A glutamate on a loop of human Toll-like receptor 5 (TLR5) was the landmark of this site, with a stretch of helical surface nearby. The binder was a nanobody, and both chains are numbered sequentially. Every structure and effect described here came from computational prediction, not measurement.

Here was the target: YKYDAYLCFSSKDFTWVQNALLKHLDTQYSDQNRFNLCFEERDFVPGENRIANIQDAIWNSRKIVCLVSRHFLRDGWCLEAFSYAQGRCLSDLNSALIMVVVGSLSQYQLMKHQSIRGFVQKQQYLRWPEDLQDVGWFLHKLSQQI

And here was the starting nanobody: EVQLVESGGGLVQPGGSLRLSCAASGFTFSDYAMGWFRQAPGQEREFVALISWSGGSTDYSDSAKGRFTISRDNAKNTVYLQMNSLKPEDTGVYFCARVEYIYDSSGTYDYWGQGTQVTVSS

The two are predicted to dock like this:
Amino acid sequence: YKYDAYLCFSSKDFTWVQNALLKHLDTQYSDQNRFNLCFEERDFVPGENRIANIQDAIWNSRKIVCLVSRHFLRDGWCLEAFSYAQGRCLSDLNSALIMVVVGSLSQYQLMKHQSIRGFVQKQQYLRWPEDLQDVGWFLHKLSQQI
Amino acid sequence: EVQLVESGGGLVQPGGSLRLSCAASGFTFSDYAMGWFRQAPGQEREFVALISWSGGSTDYSDSAKGRFTISRDNAKNTVYLQMNSLKPEDTGVYFCARVEYIYDSSGTYDYWGQGTQVTVSS
């Protein structure tokens, strides 16, 4: 795989993703970091079809991390990318798709979205912590899943 | 239009107490974490306290720990800062601020109030 993980998120969340995840995980942000990550704002080919870039990112990445916020759920391309990544997974035992819930989204609110409903019903997701003291532990746990 | 309006500042003697309020409007208040910052003349804004959207988690600067308490009332769309054992070093303009997702105390705060003056002097 060209990438350890493709990060799929709404562009409205980019500043948070940069500060919370990229600075701590991505090797291009620091050579002390562990992962070669792919995300749209840096790694998509300018002038290429957006669907083609999404498909290439999904196929060239060992893992797909979907950062499911209220902005993600309002973005049809994010939901399509989630569906494409599910189609790549042949087994629940070694799912390539990692779902991370971000923000004040209840299970009831998540269940309204057909694209993610299977993951929500199985509680197959991580939740970004509400307590700052748990952020380091979360990043460690996410790193173990990547 | 997002509005954050601070109140409750004033002049107080060292060792005194004040309770600041920040009234929020123009958004779904319970979806957001809230923070308090302060700024002394000639200084950069400094973090004071942060509270999660549910109120279930708080964080404080070293200077605020043990003396200040942040709280919120989501039914009243208000965040509070109870300040006890006030010192001259606490003098400054106190701002409330909104952040959607927390990752550290610096956060990405997207809206700020105009501030309320707190003066601690003998």
């Amino acid at each position: 795989y060209k990438y350890d993980a493709y990060l799929c998120f709404s562009s409205k969340d980019f500043t948070w993703v940069q500060n919370a995840l990229l600075k701590h995980l991505d090797t291009q942000y620091s050579d002390q970091n562990r992962f070669n990550l792919c995300f749209e704002e840096r790694d998509f080919v300018p002038g290429e079809n957006r669907i083609a870039n999404i498909q290439d990112a999904i196929w060239n990445s060992r893992k797909i991390v979907c950062l499911v916020s209220r902005h993600f759920l309002r973005d049809g391309w994010c939901l399509e990318a989630f569906s494409y990544a599910q189609g790549r997974c042949l087994s629940d035992l070694n799912s390539a798709l990692i779902m991370v819930v971000v923000g004040s989204l209840s299970q009831y609110q998540l269940m309204k979205h057909q694209s993610i409903r299977g993951f929500v019903q199985k509680q197959q997701y991580l939740r970004w912590p509400e307590d700052l003291q748990d952020v380091g532990w979360f990043l460690h746990k996410l790193s173990q899943q990547i | 239009e997002v509005q954050l309006v601070e109140s409750g500042g004033g002049l107080v003697q060292p060792g005194g107490s004040l309770r600041l309020s920040c009234a929020a409007s123009g958004f779904t208040f319970s979806d957001y974490a809230m923070g308090w910052f302060r700024q002394a003349p000639g200084q950069e804004r400094e973090f004071v306290a942060l509270i999660s959207w549910s109120g279930g988690s708080t964080d404080y600067s070293d200077s605020a720990k043990g003396r200040f308490t942040i709280s919120r009332d989501n039914a009243k769309n208000t965040v509070y800062l109870q300040m006890n054992s006030l010192k001259p070093e606490d003098t400054g303009v106190y701002f409330c601020a909104r952040v959607e997702y927390i990752y550290d105390s610096s956060g990405t705060y997207d809206y700020w109030g105009q501030g309320t003056q707190v003066t601690v002097s003998s």

That glutamate, TLR5's E130, was hydrogen-bonded to S52, W53 and S54 in the nanobody's CDR2 loop. In CDR1, D31 formed a salt bridge with the target's R70, while in CDR3, Y101 and Y103 leaned on the target's W16. This design was our first baseline.

Once W53Y, S54K and Y101H were introduced, binding was expected to fall far below the baseline. The nanobody's W53 and S54 had held the target's E130, and Y101 had rested against the target's W16, V102 and G103. The mutant could not be placed reliably, so no single mutation could be blamed.

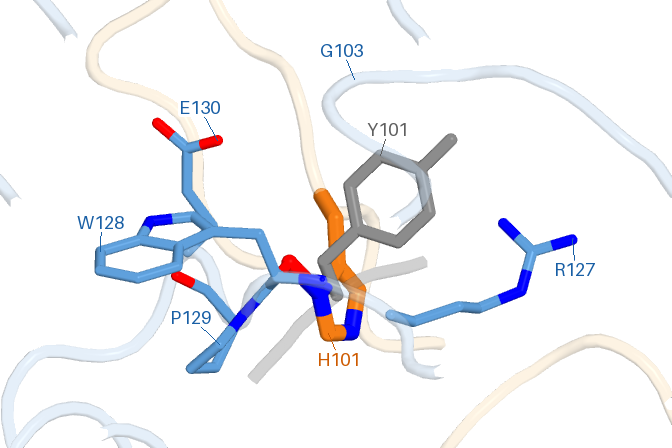
Y101H near TLR5's G103, W128 and E130, with the old binder overlaid on the new pose, the old side chain gray, the new one orange and target residues blue. Dashes in these pictures mark polar contacts in a single prediction; the text counts only contacts that most of the models share.

The S30L and Y103L mutant was predicted to be far less able to bind, and its position was uncertain. The nanobody's S30 had only grazed the target's S104, whereas Y103 had lain against the target's W16, N19 and A20 and hydrogen-bonded to N19. Losing that ring seemed the likelier cause.

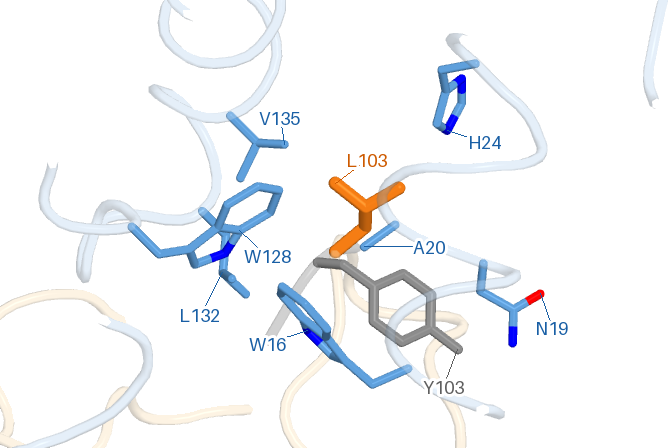
Y103L beside TLR5's W16, N19 and A20.

Following S57T, D59Y and R98A, the nanobody was predicted to bind more tightly. T57 still touched the target's D131 but lost serine's hydrogen bond. Y59 kept aspartate's contact with the target's L132 and added hydrogen bonds to D131 and the L132 backbone, plausibly through its longer reach. Nanobody position 98 had no lasting contact either way, though it could have acted indirectly. This mutant became the baseline.

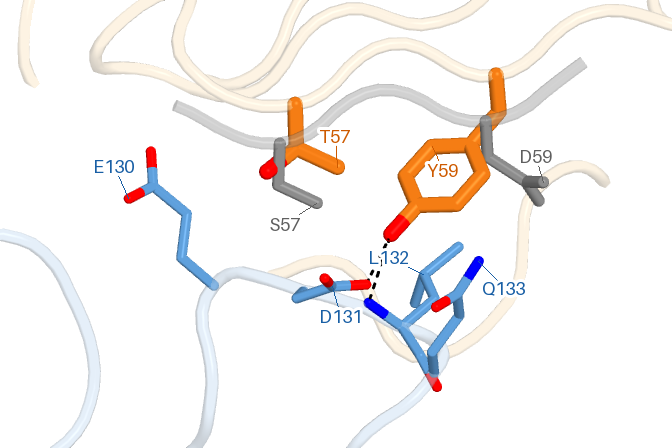
S57T and D59Y beside TLR5's D131 and L132.

Next came E100L, Y101N, I102Y and Y103L, and their predicted consequence was much worse binding. These consecutive CDR3 residues had hydrogen-bonded to the target's H71, D13, W128 and N19, respectively, I102 through a backbone bond. With the whole stretch rewritten and the rings at 101 and 103 gone, no dependable arrangement emerged.

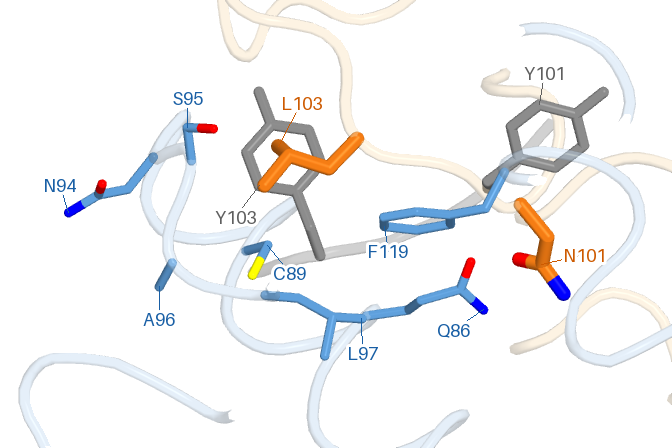
Y103L and Y101N near TLR5's Q86, N94 and F119, with the old binder overlaid on the new pose.

Then S52K, W53R, G55Y and E100N. The computed verdict: a large loss. The nanobody's S52 and W53 had pressed against the target's E130, G55 had skimmed it, and E100 had bonded to the target's H71. Positive charges might look attractive beside a glutamate, but this mutant had no convincing placement, perhaps because the longer side chains crowded the loop.

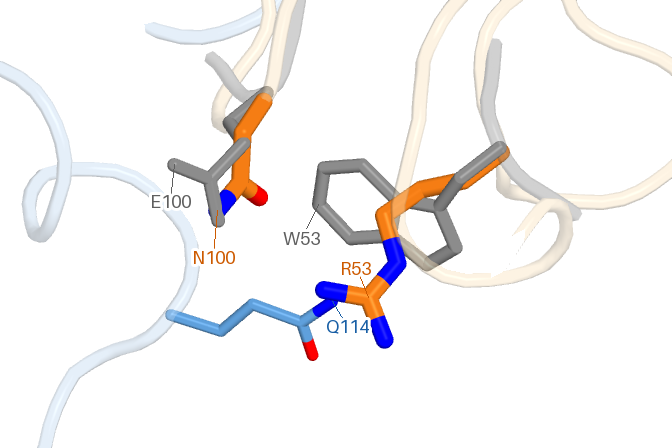
W53R and E100N with TLR5's Q114, the old binder overlaid on the new pose.

With A33W, T57S, Y59D, S105A and S106T in place, binding was expected to rise above the baseline. Where alanine had made no lasting contact, W33 lay against the target's E130 and L132. The restored S57 bonded to the E130 backbone, while the restored D59 gave up tyrosine's contacts. Nanobody positions 105 and 106 stayed peripheral. Filling space at 33 was a plausible explanation, though not an isolated one. This became the baseline, with R98A retained.

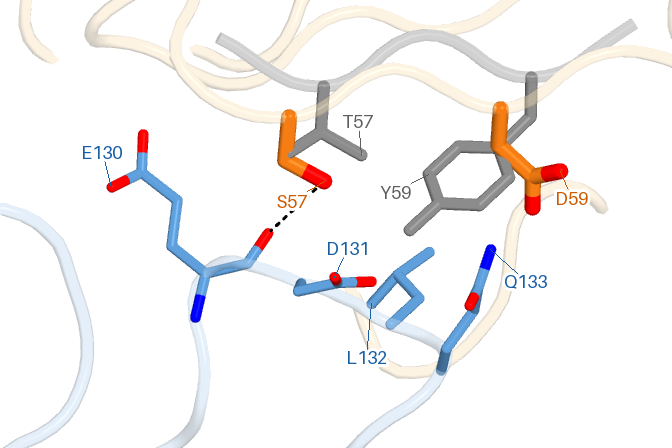
T57S and Y59D beside TLR5's E130, D131 and L132.

The D31W, S52L, W53H and I102F mutant was modelled as far less able to bind, with no trustworthy pose. It removed the charge that had paired with the target's R70 and a hydroxyl that had bonded to E130. It also reshaped side chains resting on the target's G103, S104 and L132. Any of these could have mattered.

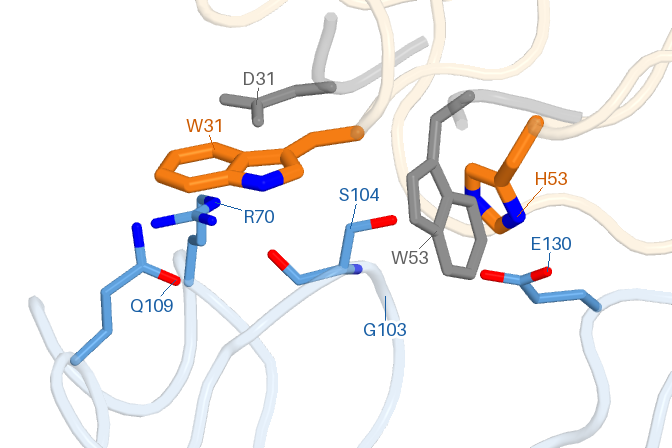
D31W and W53H near TLR5's R70, S104 and E130.

After W53Y, S54Y and Y101Q, the nanobody was predicted to bind less tightly. Y53 kept tryptophan's packing partners, but Y54 lost serine's hydrogen bonds to the target's E130 and merely brushed S104. Q101 still met the target's W16 and V102, yet surrendered tyrosine's wider spread, including D13, S69 and G103. That pointed toward nanobody positions 54 and 101.

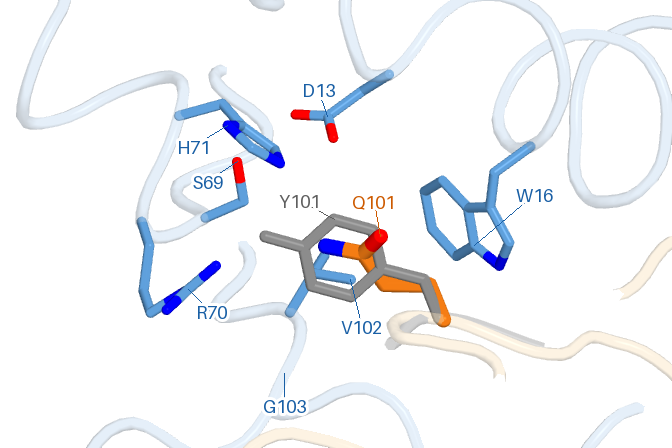
Y101Q among TLR5's D13, W16, S69 and V102.

For W33Y, Y103F, A105S and T106S, the predicted consequence was improved binding. Y33 preserved the packing against the target's E130 and L132 and added a hydrogen bond to the E130 backbone. Y103 had touched the target's N19 and A20; F103 also reached H24, W128 and V135, a largely nonpolar patch suited to a bare ring. The restored serines stayed at the margin. All four mutations passed into the new baseline.

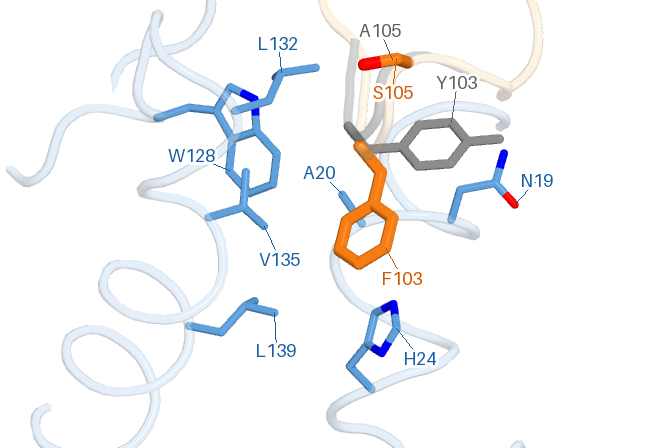
Y103F and A105S near TLR5's H24, W128, L132 and V135.

Then F103Y and S105A. The computed verdict: about even, so the baseline stayed. Y103 drew back to the target's N19 and A20, and A105, like serine, only grazed L132. Since the lost packing cost so little, the preceding gain may have owed more to W33Y than to phenylalanine.

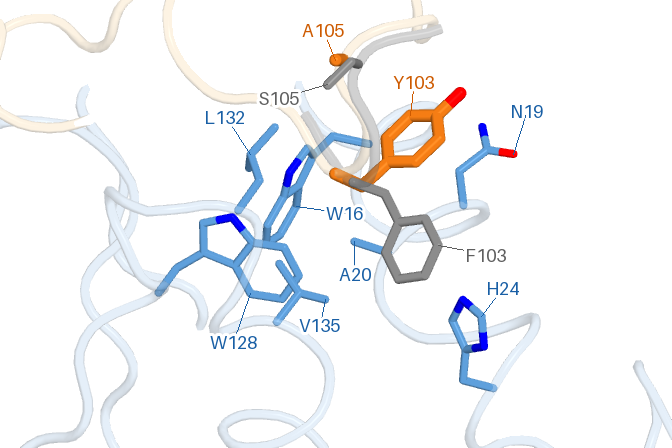
F103Y and S105A near TLR5's N19, A20 and L132.

Once F103Y was paired with G107Q, binding was expected to decrease. Y103 again lost the target's H24, W128 and V135, while position 107 had no steady partner before or after. Elsewhere, the nanobody's S54 lost its backbone hydrogen bond with the target's E130, and S57 its bond with D131. Replacing a flexible glycine may have shifted the fit in this combination.

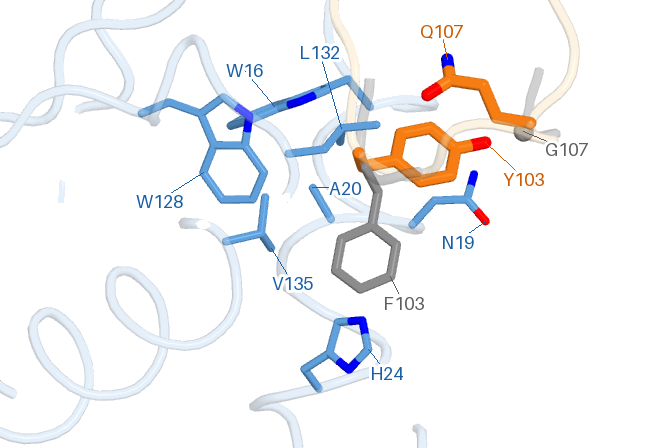
F103Y and G107Q with TLR5's N19, A20 and H24.

The D59L, F103Y and S105A mutant was predicted to be about as able to bind as the baseline, and was not kept. L59 reached the target's Q133, which aspartate had not, and A105 remained marginal. This time Y103 retained all of phenylalanine's packing and hydrogen-bonded to the target's H24, so the patch apparently accepted either ring.

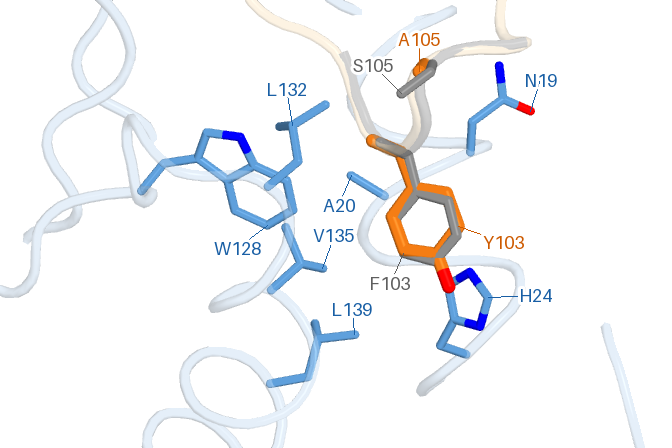
F103Y and S105A near TLR5's H24, W128 and V135.

Following S106E and G107Q, the nanobody was expected to bind about as tightly as the baseline, which stood. Neither position engaged TLR5 steadily before or after, and contacts elsewhere were both gained and lost. Glutamine at 107 was therefore tolerable in this setting, and the contacts did not settle why its earlier pairing fared differently.

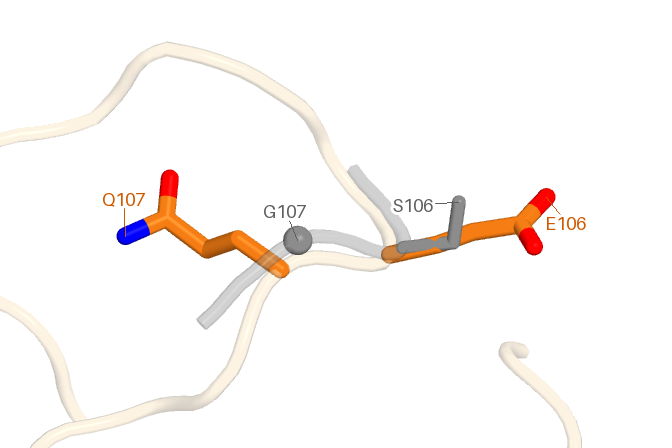
S106E and G107Q, with no target residue near enough to draw.

For S54K alone, the predicted consequence was weaker binding. Lysine kept the backbone hydrogen bond with the target's E130 and lay against it, but lost serine's side-chain bond and formed no salt bridge. The nanobody's E100 and T108 also lost contacts. A short, well-placed hydroxyl seemed to serve this glutamate better than an opposite charge.

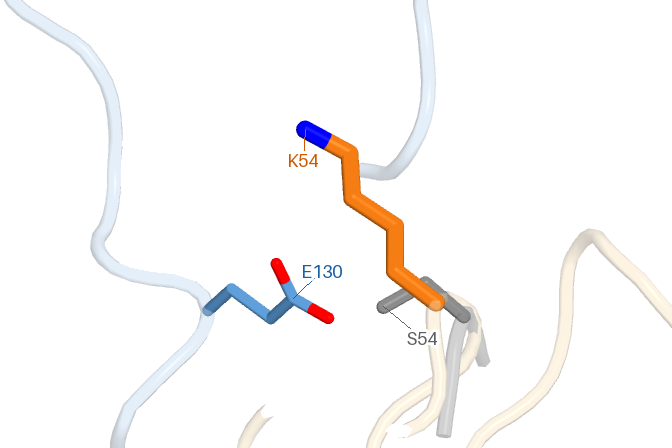
S54K beside TLR5's E130.

The best design overall was thus the ninth mutant, which differed from the start by A33Y, R98A and Y103F. It was predicted to bind far better than the starting nanobody, through a confidently modelled interface.

Here was its sequence: EVQLVESGGGLVQPGGSLRLSCAASGFTFSDYYMGWFRQAPGQEREFVALISWSGGSTDYSDSAKGRFTISRDNAKNTVYLQMNSLKPEDTGVYFCAAVEYIFDSSGTYDYWGQGTQVTVSS

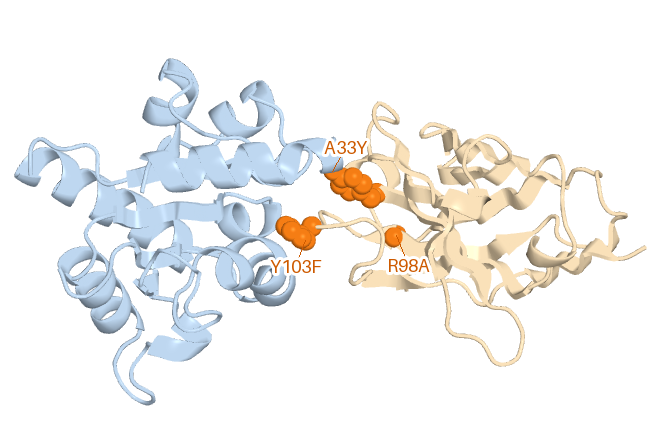
The final complex, with TLR5 pale blue, the nanobody pale orange and the side chains changed by A33Y, R98A and Y103F as orange spheres.

So what did TLR5 want from a binder? Around its E130 to L132 loop, the predictions favored small hydrogen-bonding serines at nanobody positions 52 and 54, tryptophan at 53 and an aromatic at 33, with tyrosine in the best design. They favored keeping the nanobody's D31 opposite the target's R70. In CDR3, they favored Y101 against the target's W16 and V102, I102 against its L132, and phenylalanine or tyrosine at 103 against its N19 and A20. Nanobody positions 59, 105 and 106 were more forgiving.

Most of these preferences were inferred from grouped mutations. With that caution, the predictions argued against long or bulky residues at nanobody positions 52 and 54, against adding positive charge merely because a glutamate lay nearby, and against giving up the tyrosine at 101 or the ring at 103.